Side-chain swaps in a nanobody against a SpoIIAA-like protein

The starting design is a 118-residue nanobody modelled against a SpoIIAA-like protein from Alphaproteobacteria, with CDR3 lying along the target's strands and CDR1 and CDR2 resting against a helix. All structures and effects described here are model predictions, untested by experiment.

Target sequence: MPITWGVDHDHRIVSATGSGVLTKTDFDGYLDELAAAATLSFGKIFHMDNCRLEMSKEDLVSIGARIRSHEVDQLMGRVAVVAASDELHEQAEKFNAKVLAARPLRVFRDVASAFAWLSDAPIDRAQFVNSRSMAR

Starting nanobody: EVQLVESGGGLVQPGGSLRLSCTASGMGFEILAMGWYRQAPGNQRELAATILSNGRTRYADSVKGRFTISRDKNTVYLQMNSLKPEDTAVYYCHLFVFLPSRLLKSYWGQGTQVTVSS

The two are predicted to dock like this:
């Protein structure tokens, strides 16, 4: 499985790692696993440093539609993407720009910054959604 | 393996002070946060104070202004001043880390009793 993940139930955070070439099928499988584990509402850290995305515009639209279908029934957790290289950082930003969803997504260069953002309880999901979605 | 060594609890009168300490030992992890949770009889475990690796601190409303969390390398300290009977609880050291496997993990201390006599 080119996406591996674990969960910390105490902080309600999923830590996921992509490896190699990631396709829409790989991402759909990852979402299926999170849904089965009832962790779609958890915060997520997604590590991209050992992978690249191979997804068409149609794939990204489809992924966005799937995420929005889950948002009808529950609040999807924030996603913090860790991408240290400029190339990976740019890929993550392009992904976010084309995947239209209400849940906040931000790109970070390191895990500590990602975790700090996910753990910022006083600025909860309503402020982040307005900040991320509107500041686009 | 990660080990947490706690110290500093005890019995004090209202208005007194205690200082808790907790040292994390082990290798192969990056500390994201250290802190203290507490559990009074009949209650659920709740956050008392935490300090993130970037130095940001967070406190429960009930202890703000009275408790101060600080960290020196792998040791976290909780200075507890102006103690009240409602602060009576078992205080658990909490360590939150990023592992080389890129998983996140929590470790918990065995707990130290703090009793504020009324």
């Amino acid at each position: 499985m080119p996406i591996t993940w674990g969960v910390d139930h105490d902080h309600r955070i999923v830590s996921a790692t992509g490896s190699g070439v990631l396709t829409k099928t790989d991402f759909d499988g990852y979402l299926d696993e999170l849904a089965a584990a009832a962790t779609l509402s958890f915060g997520k850290i997604f590590h991209m440093d050992n992978c690249r995305l191979e997804m068409s515009k149609e794939d990204l639209v489809s992924i966005g539609a799937r995420i929005r279908s889950h948002e009808v029934d529950q609040l999807m957790g924030r996603v913090a993407v860790v991408a240290a290289s400029d190339e990976l950082h740019e890929q993550a930003e392009k992904f976010n720009a084309k995947v239209l969803a209400a849940r906040p997504l931000r790109v970070f260069r390191d895990v500590a910054s990602a975790f700090a953002w996910l753990s910022d309880a006083p600025i909860d999901r309503a402020q982040f959604v307005n900040s991320r979605s509107m500041a686009r | 393996e990660v080990q947490l060594v706690e110290s500093g609890g005890g019995l004090v009168q209202p208005g007194g002070s205690l200082r808790l300490s907790c040292t994390a030992s082990g290798m192969g992890f990056e500390i994201l946060a250290m802190g203290w949770y507490r559990q009074a009889p009949g209650n659920q475990r709740e956050l008392a104070a935490t300090i993130l690796s970037n130095g940001r601190t967070r406190y429960a409303d009930s202890v703000k202004g009275r408790f101060t969390i600080s960290r020196d390398k792998n040791t976290v300290y909780l200075q507890m001043n102006s103690l009240k009977p409602e602060d009576t609880a078992v205080y658990y050291c909490h360590l939150f880390v990023f592992l080389p496997s890129r998983l996140l993990k929590s470790y918990w201390g065995q707990g130290t009793q703090v009793t504020v006599s009324s």

Numbering runs sequentially along each chain, without an antibody scheme. The binder's L32, A33 and L52 gather around target F115 on the helix. In CDR3, F96 meets target D8, H11 and F115, F98 meets H47 and V111, and R102, L104 and S106 follow the strands. Swaps always refer to the binder, and each variant is compared with the parent sequence, meaning the best design so far.

The first variant, R102S/L104I, ranks far lower. In the parent, R102 lies against target T17 and H47 and makes a backbone hydrogen bond to S15, while L104 covers I13 and S15. The variant cannot be placed reliably. Serine's short reach and isoleucine's branching near the backbone could each spoil the fit.

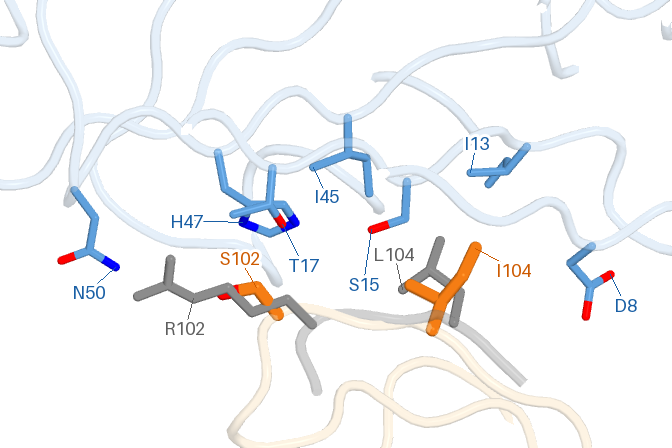
R102S/L104I near target I13, S15, T17 and H47, with old side chains gray, new ones orange and target residues blue. In every panel, a dashed line is a polar contact in that particular model; the discussion ignores those that don't recur across predictions.

K105P is predicted to be very damaging. The lysine only grazes target D8, yet no dependable pose emerges with proline. The likely cause is the backbone: proline lacks an amide hydrogen and restricts the chain between L104 and S106, which both contact the target.

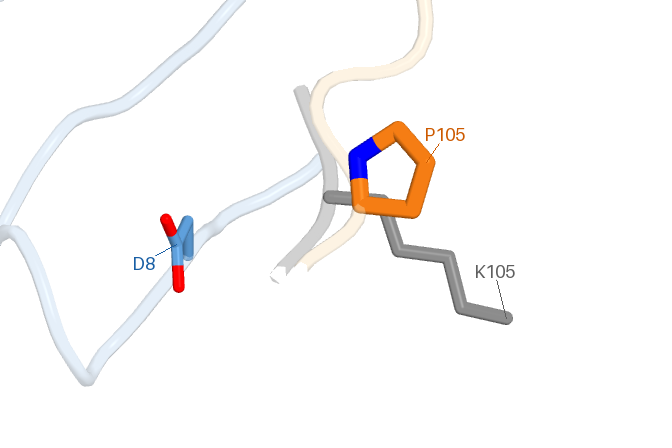
K105P beside target D8.

With L52E/L104G, predicted binding diminishes sharply. Binder L52 rests on target F115 and A116, and L104 on I13 and S15, but the variant's placement is uncertain. Putting a charge against a nonpolar patch and deleting a hydrophobic side chain are both plausible causes.

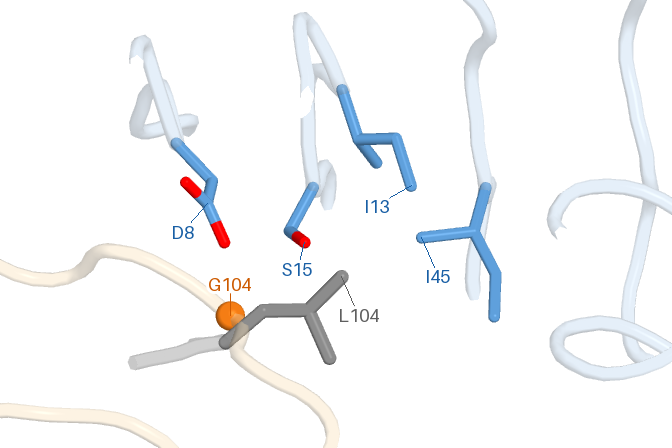
L104G with target D8, I13, S15 and I45.

F98I ranks higher and becomes the parent sequence. Isoleucine keeps the contact with target V111 but gives up H47. Elsewhere, binder L104 gains target D8, while L32 loses A112, A33 loses F115 and S106 loses a hydrogen bond to D8. These losses do not explain an improvement, though a compact aliphatic group may fit beside V111 more comfortably than a ring.

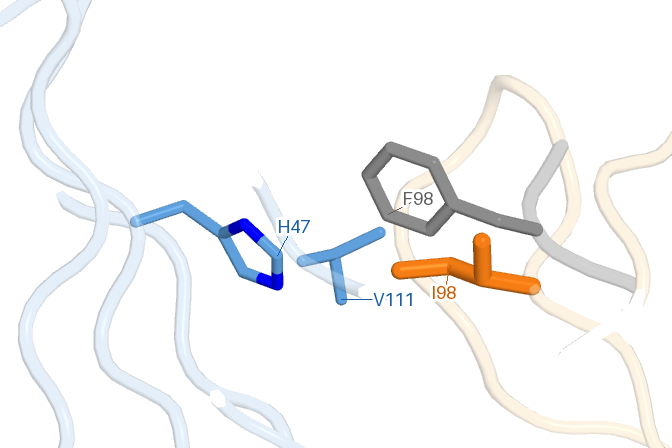
F98I next to target H47 and V111.

The modelled interface deteriorates badly with F96L/L104S. Binder F96 had bridged target D8, H11 and F115, and L104 had covered D8, I13 and S15. The variant has no trustworthy pose. Both swaps remove nonpolar surface, so either could be responsible.

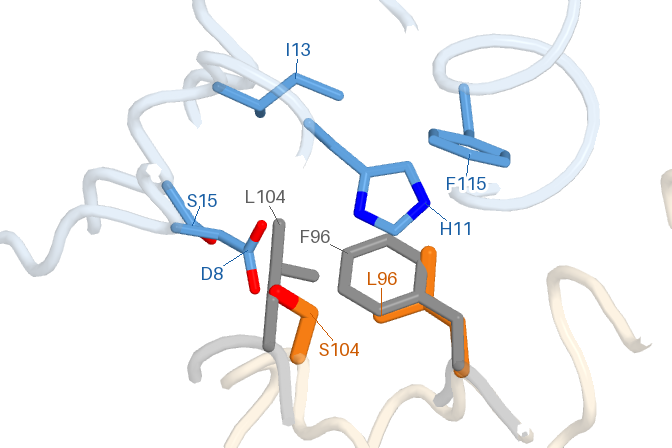
F96L/L104S laid onto the earlier design's pose, with target D8, H11, I13, S15 and F115.

L103A leaves the ranking essentially unchanged and is not kept. Leucine only brushes target G6, and alanine makes no lasting contact. Although the pose shifts, this side chain seems to contribute little.

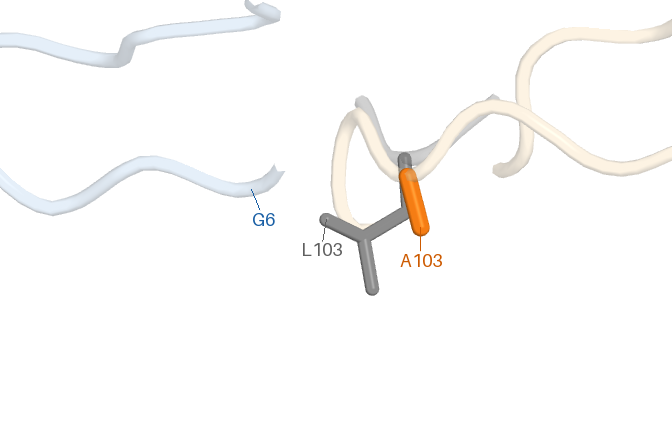
L103A near target G6.

Y59R/R102K is predicted to boost binding, and both swaps are carried forward. Binder position 59 has no consistent target contact with either residue. K102 does what the arginine does in the parent, lying against target H47 and keeping the backbone hydrogen bond to S15. Lysine preserves a long, positively charged side chain, but the contacts show neither why the pair helps nor which swap matters.

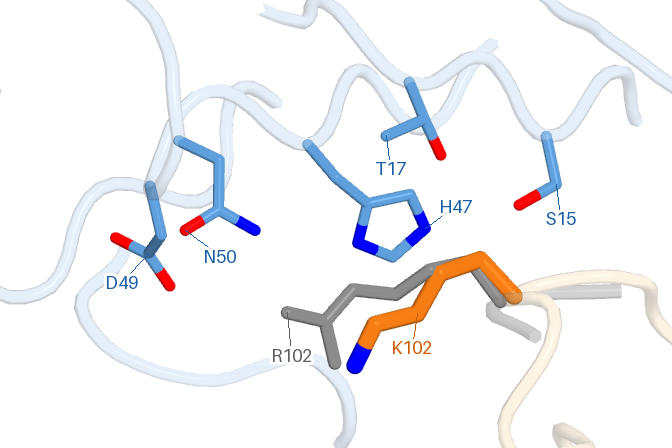
R102K among target S15, T17, H47, D49 and N50.

The variant T50M/L52Y ranks lower. Binder position 50 loses its faint contact with target F128, and Y52 keeps F115 but trades A116 for S119. The pose shifts, and binder H94 gains a hydrogen bond to target H11. Tyrosine may be too bulky for the leucine's place on the helix, although methionine could also be at fault.

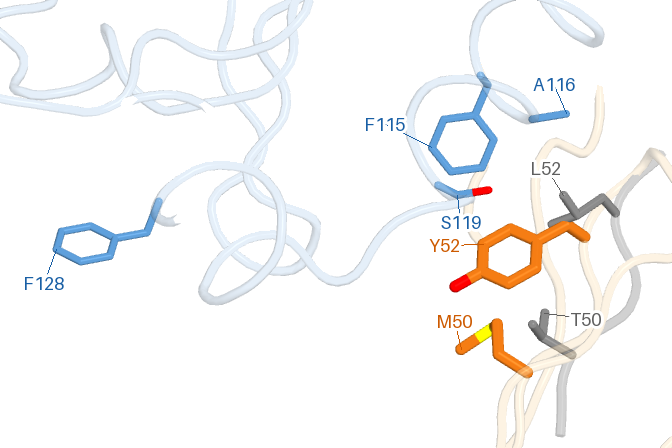
T50M/L52Y with target F115, A116, S119 and F128.

L32V/R58Y is predicted to diminish binding severely. In the parent, L32 sits against target V111 and F115, while R58 touches F128 and hydrogen-bonds to the backbone of S119. The model cannot settle on a pose for the variant. Valine may fall short of the helix, or tyrosine may fit poorly where the flexible arginine lay.

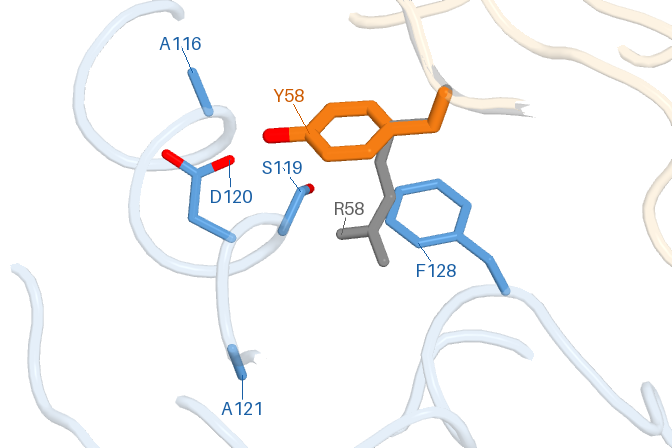
R58Y laid onto the earlier design's pose, near target S119, D120 and F128.

L104V, on its own, ranks far lower. Leucine spans target D8, I13 and S15, whereas valine reaches only S15. Binder S106 gains hydrogen bonds to D8 and binder H94 meets target H11, without making up the difference. The site appears to need leucine's reach and shape, which would also fit the earlier variants carrying isoleucine, glycine or serine here.

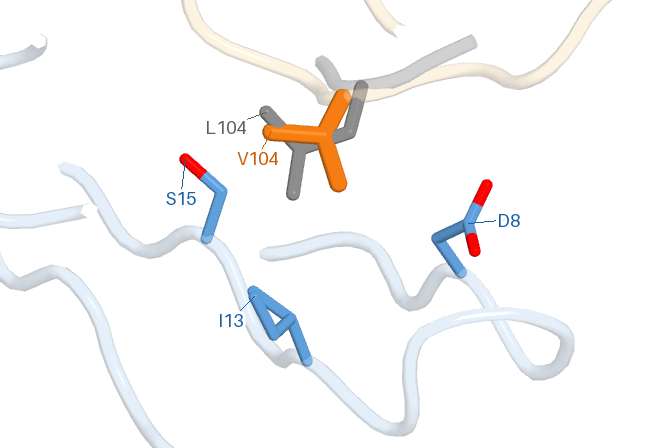
L104V against target D8, I13 and S15.

R56M/K105R is predicted to be tolerated, with no real gain, so the parent stays. Binder R56 gives up a salt bridge to target D120, leaving methionine to skim A116 and D120, and position 105 loses its slight contact with D8. The salt bridge looks dispensable, perhaps because exposed charges are already well satisfied by water.

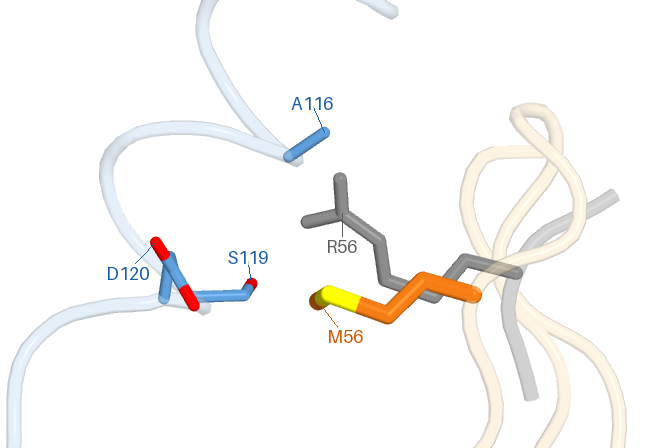
R56M near target A116, S119 and D120.

L103K ranks about level with the parent and is not adopted. Leucine's marginal contacts with target W5 and G6 disappear, and lysine finds no stable partner. Together with the alanine result, this suggests that position 103 is largely exposed to solvent.

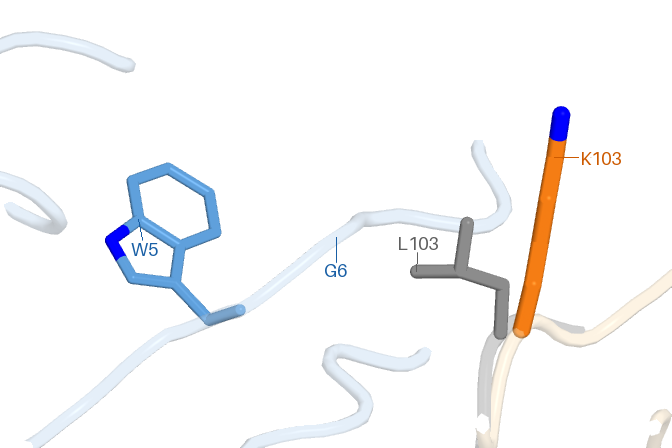
L103K beside target W5 and G6.

With F29Y/A33M the modelled interface improves, and the pair enters the parent sequence. Binder position 29 makes no regular contact before or after. Alanine 33, which touches target F115 again in this parent, becomes a methionine that reaches H11 as well. Filling space between those rings is a reasonable explanation, but the swaps are not tested separately.

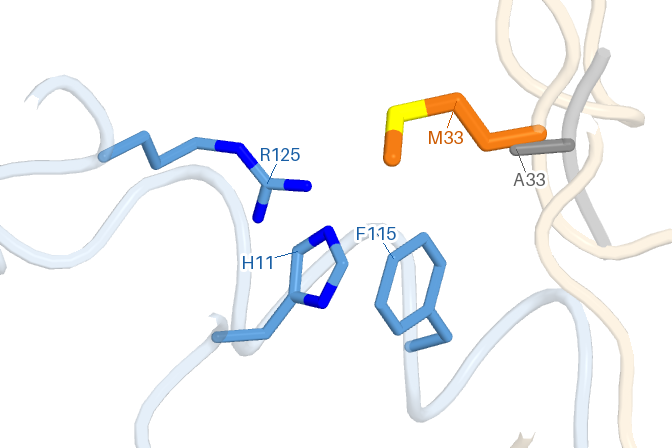
A33M with target H11, F115 and R125.

L32M/R58Q is predicted to be highly damaging. M32 meets target V111 and F115 just as leucine does. Q58 even makes a hydrogen bond to the backbone of target S119, while R58 has no persistent contact in this parent. The contacts leave the drop unexplained.

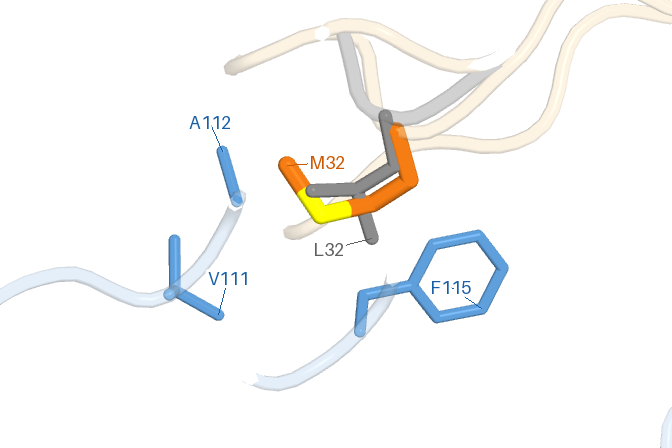
L32M near target V111, A112 and F115.

R56L/F96G ranks much lower. Binder R56 loses its salt bridge to target D120 and its hydrogen bond to the backbone of A116, which leucine merely grazes. G96 retains none of the ring's contacts with D8, H11 and F115. The pose shifts, bringing binder L32, L52 and N54 against target A112 and taking L104 off I13. Since a variant lacking R56 was tolerated, losing F96 is the likelier cause.

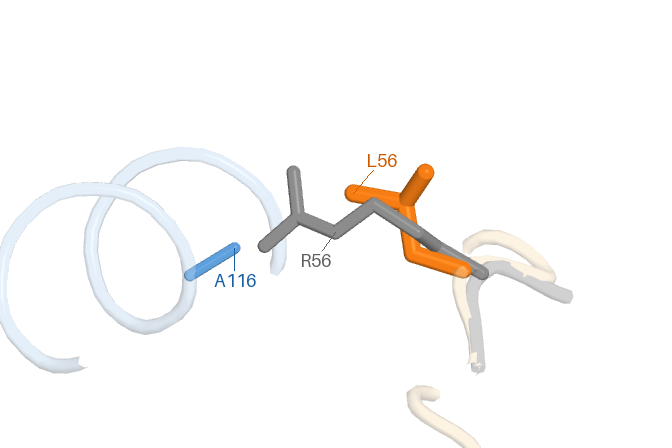
R56L near target A116, with the old binder laid onto the new pose.

The best design overall carries F29Y/A33M/Y59R/F98I/R102K. It ranks far higher than the start, and its interface is predicted with confidence, including a framework contact between binder R45 and target M134.

Final nanobody: EVQLVESGGGLVQPGGSLRLSCTASGMGYEILMMGWYRQAPGNQRELAATILSNGRTRRADSVKGRFTISRDKNTVYLQMNSLKPEDTAVYYCHLFVILPSKLLKSYWGQGTQVTVSS

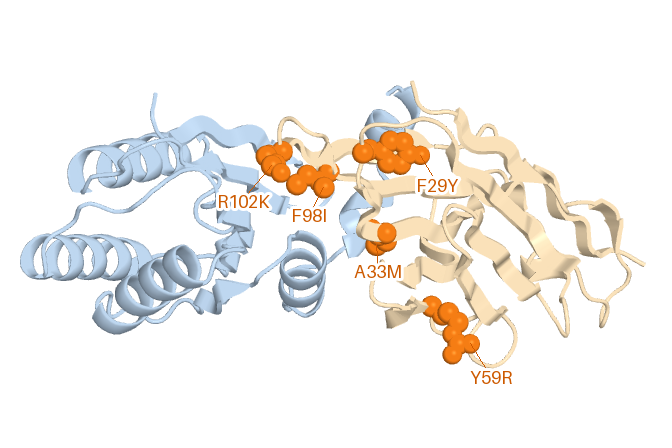
The whole final complex, with the target pale blue, the binder pale orange and side chains that differ from the start as orange spheres.

For this target, the predictions favor well-fitted hydrophobic side chains across both the helix and the strands. The clearest single-swap evidence supports binder L104 over target D8, I13 and S15, and I98 against V111. Paired swaps suggest keeping the F96 ring among target D8, H11 and F115, with L32, M33 and L52 surrounding F115. A long basic residue at binder 102 appears to suit the area by target H47, alongside the backbone hydrogen bond to S15.

Binder position 103 is permissive, and the R56 salt bridge seems optional. The predictions argue against proline at 105, shorter or beta-branched residues at 104 and, less directly, a smaller residue at 96 or a charged or bulky one at 52. Changing 32 and 58 together also fares badly, even when a new hydrogen bond appears.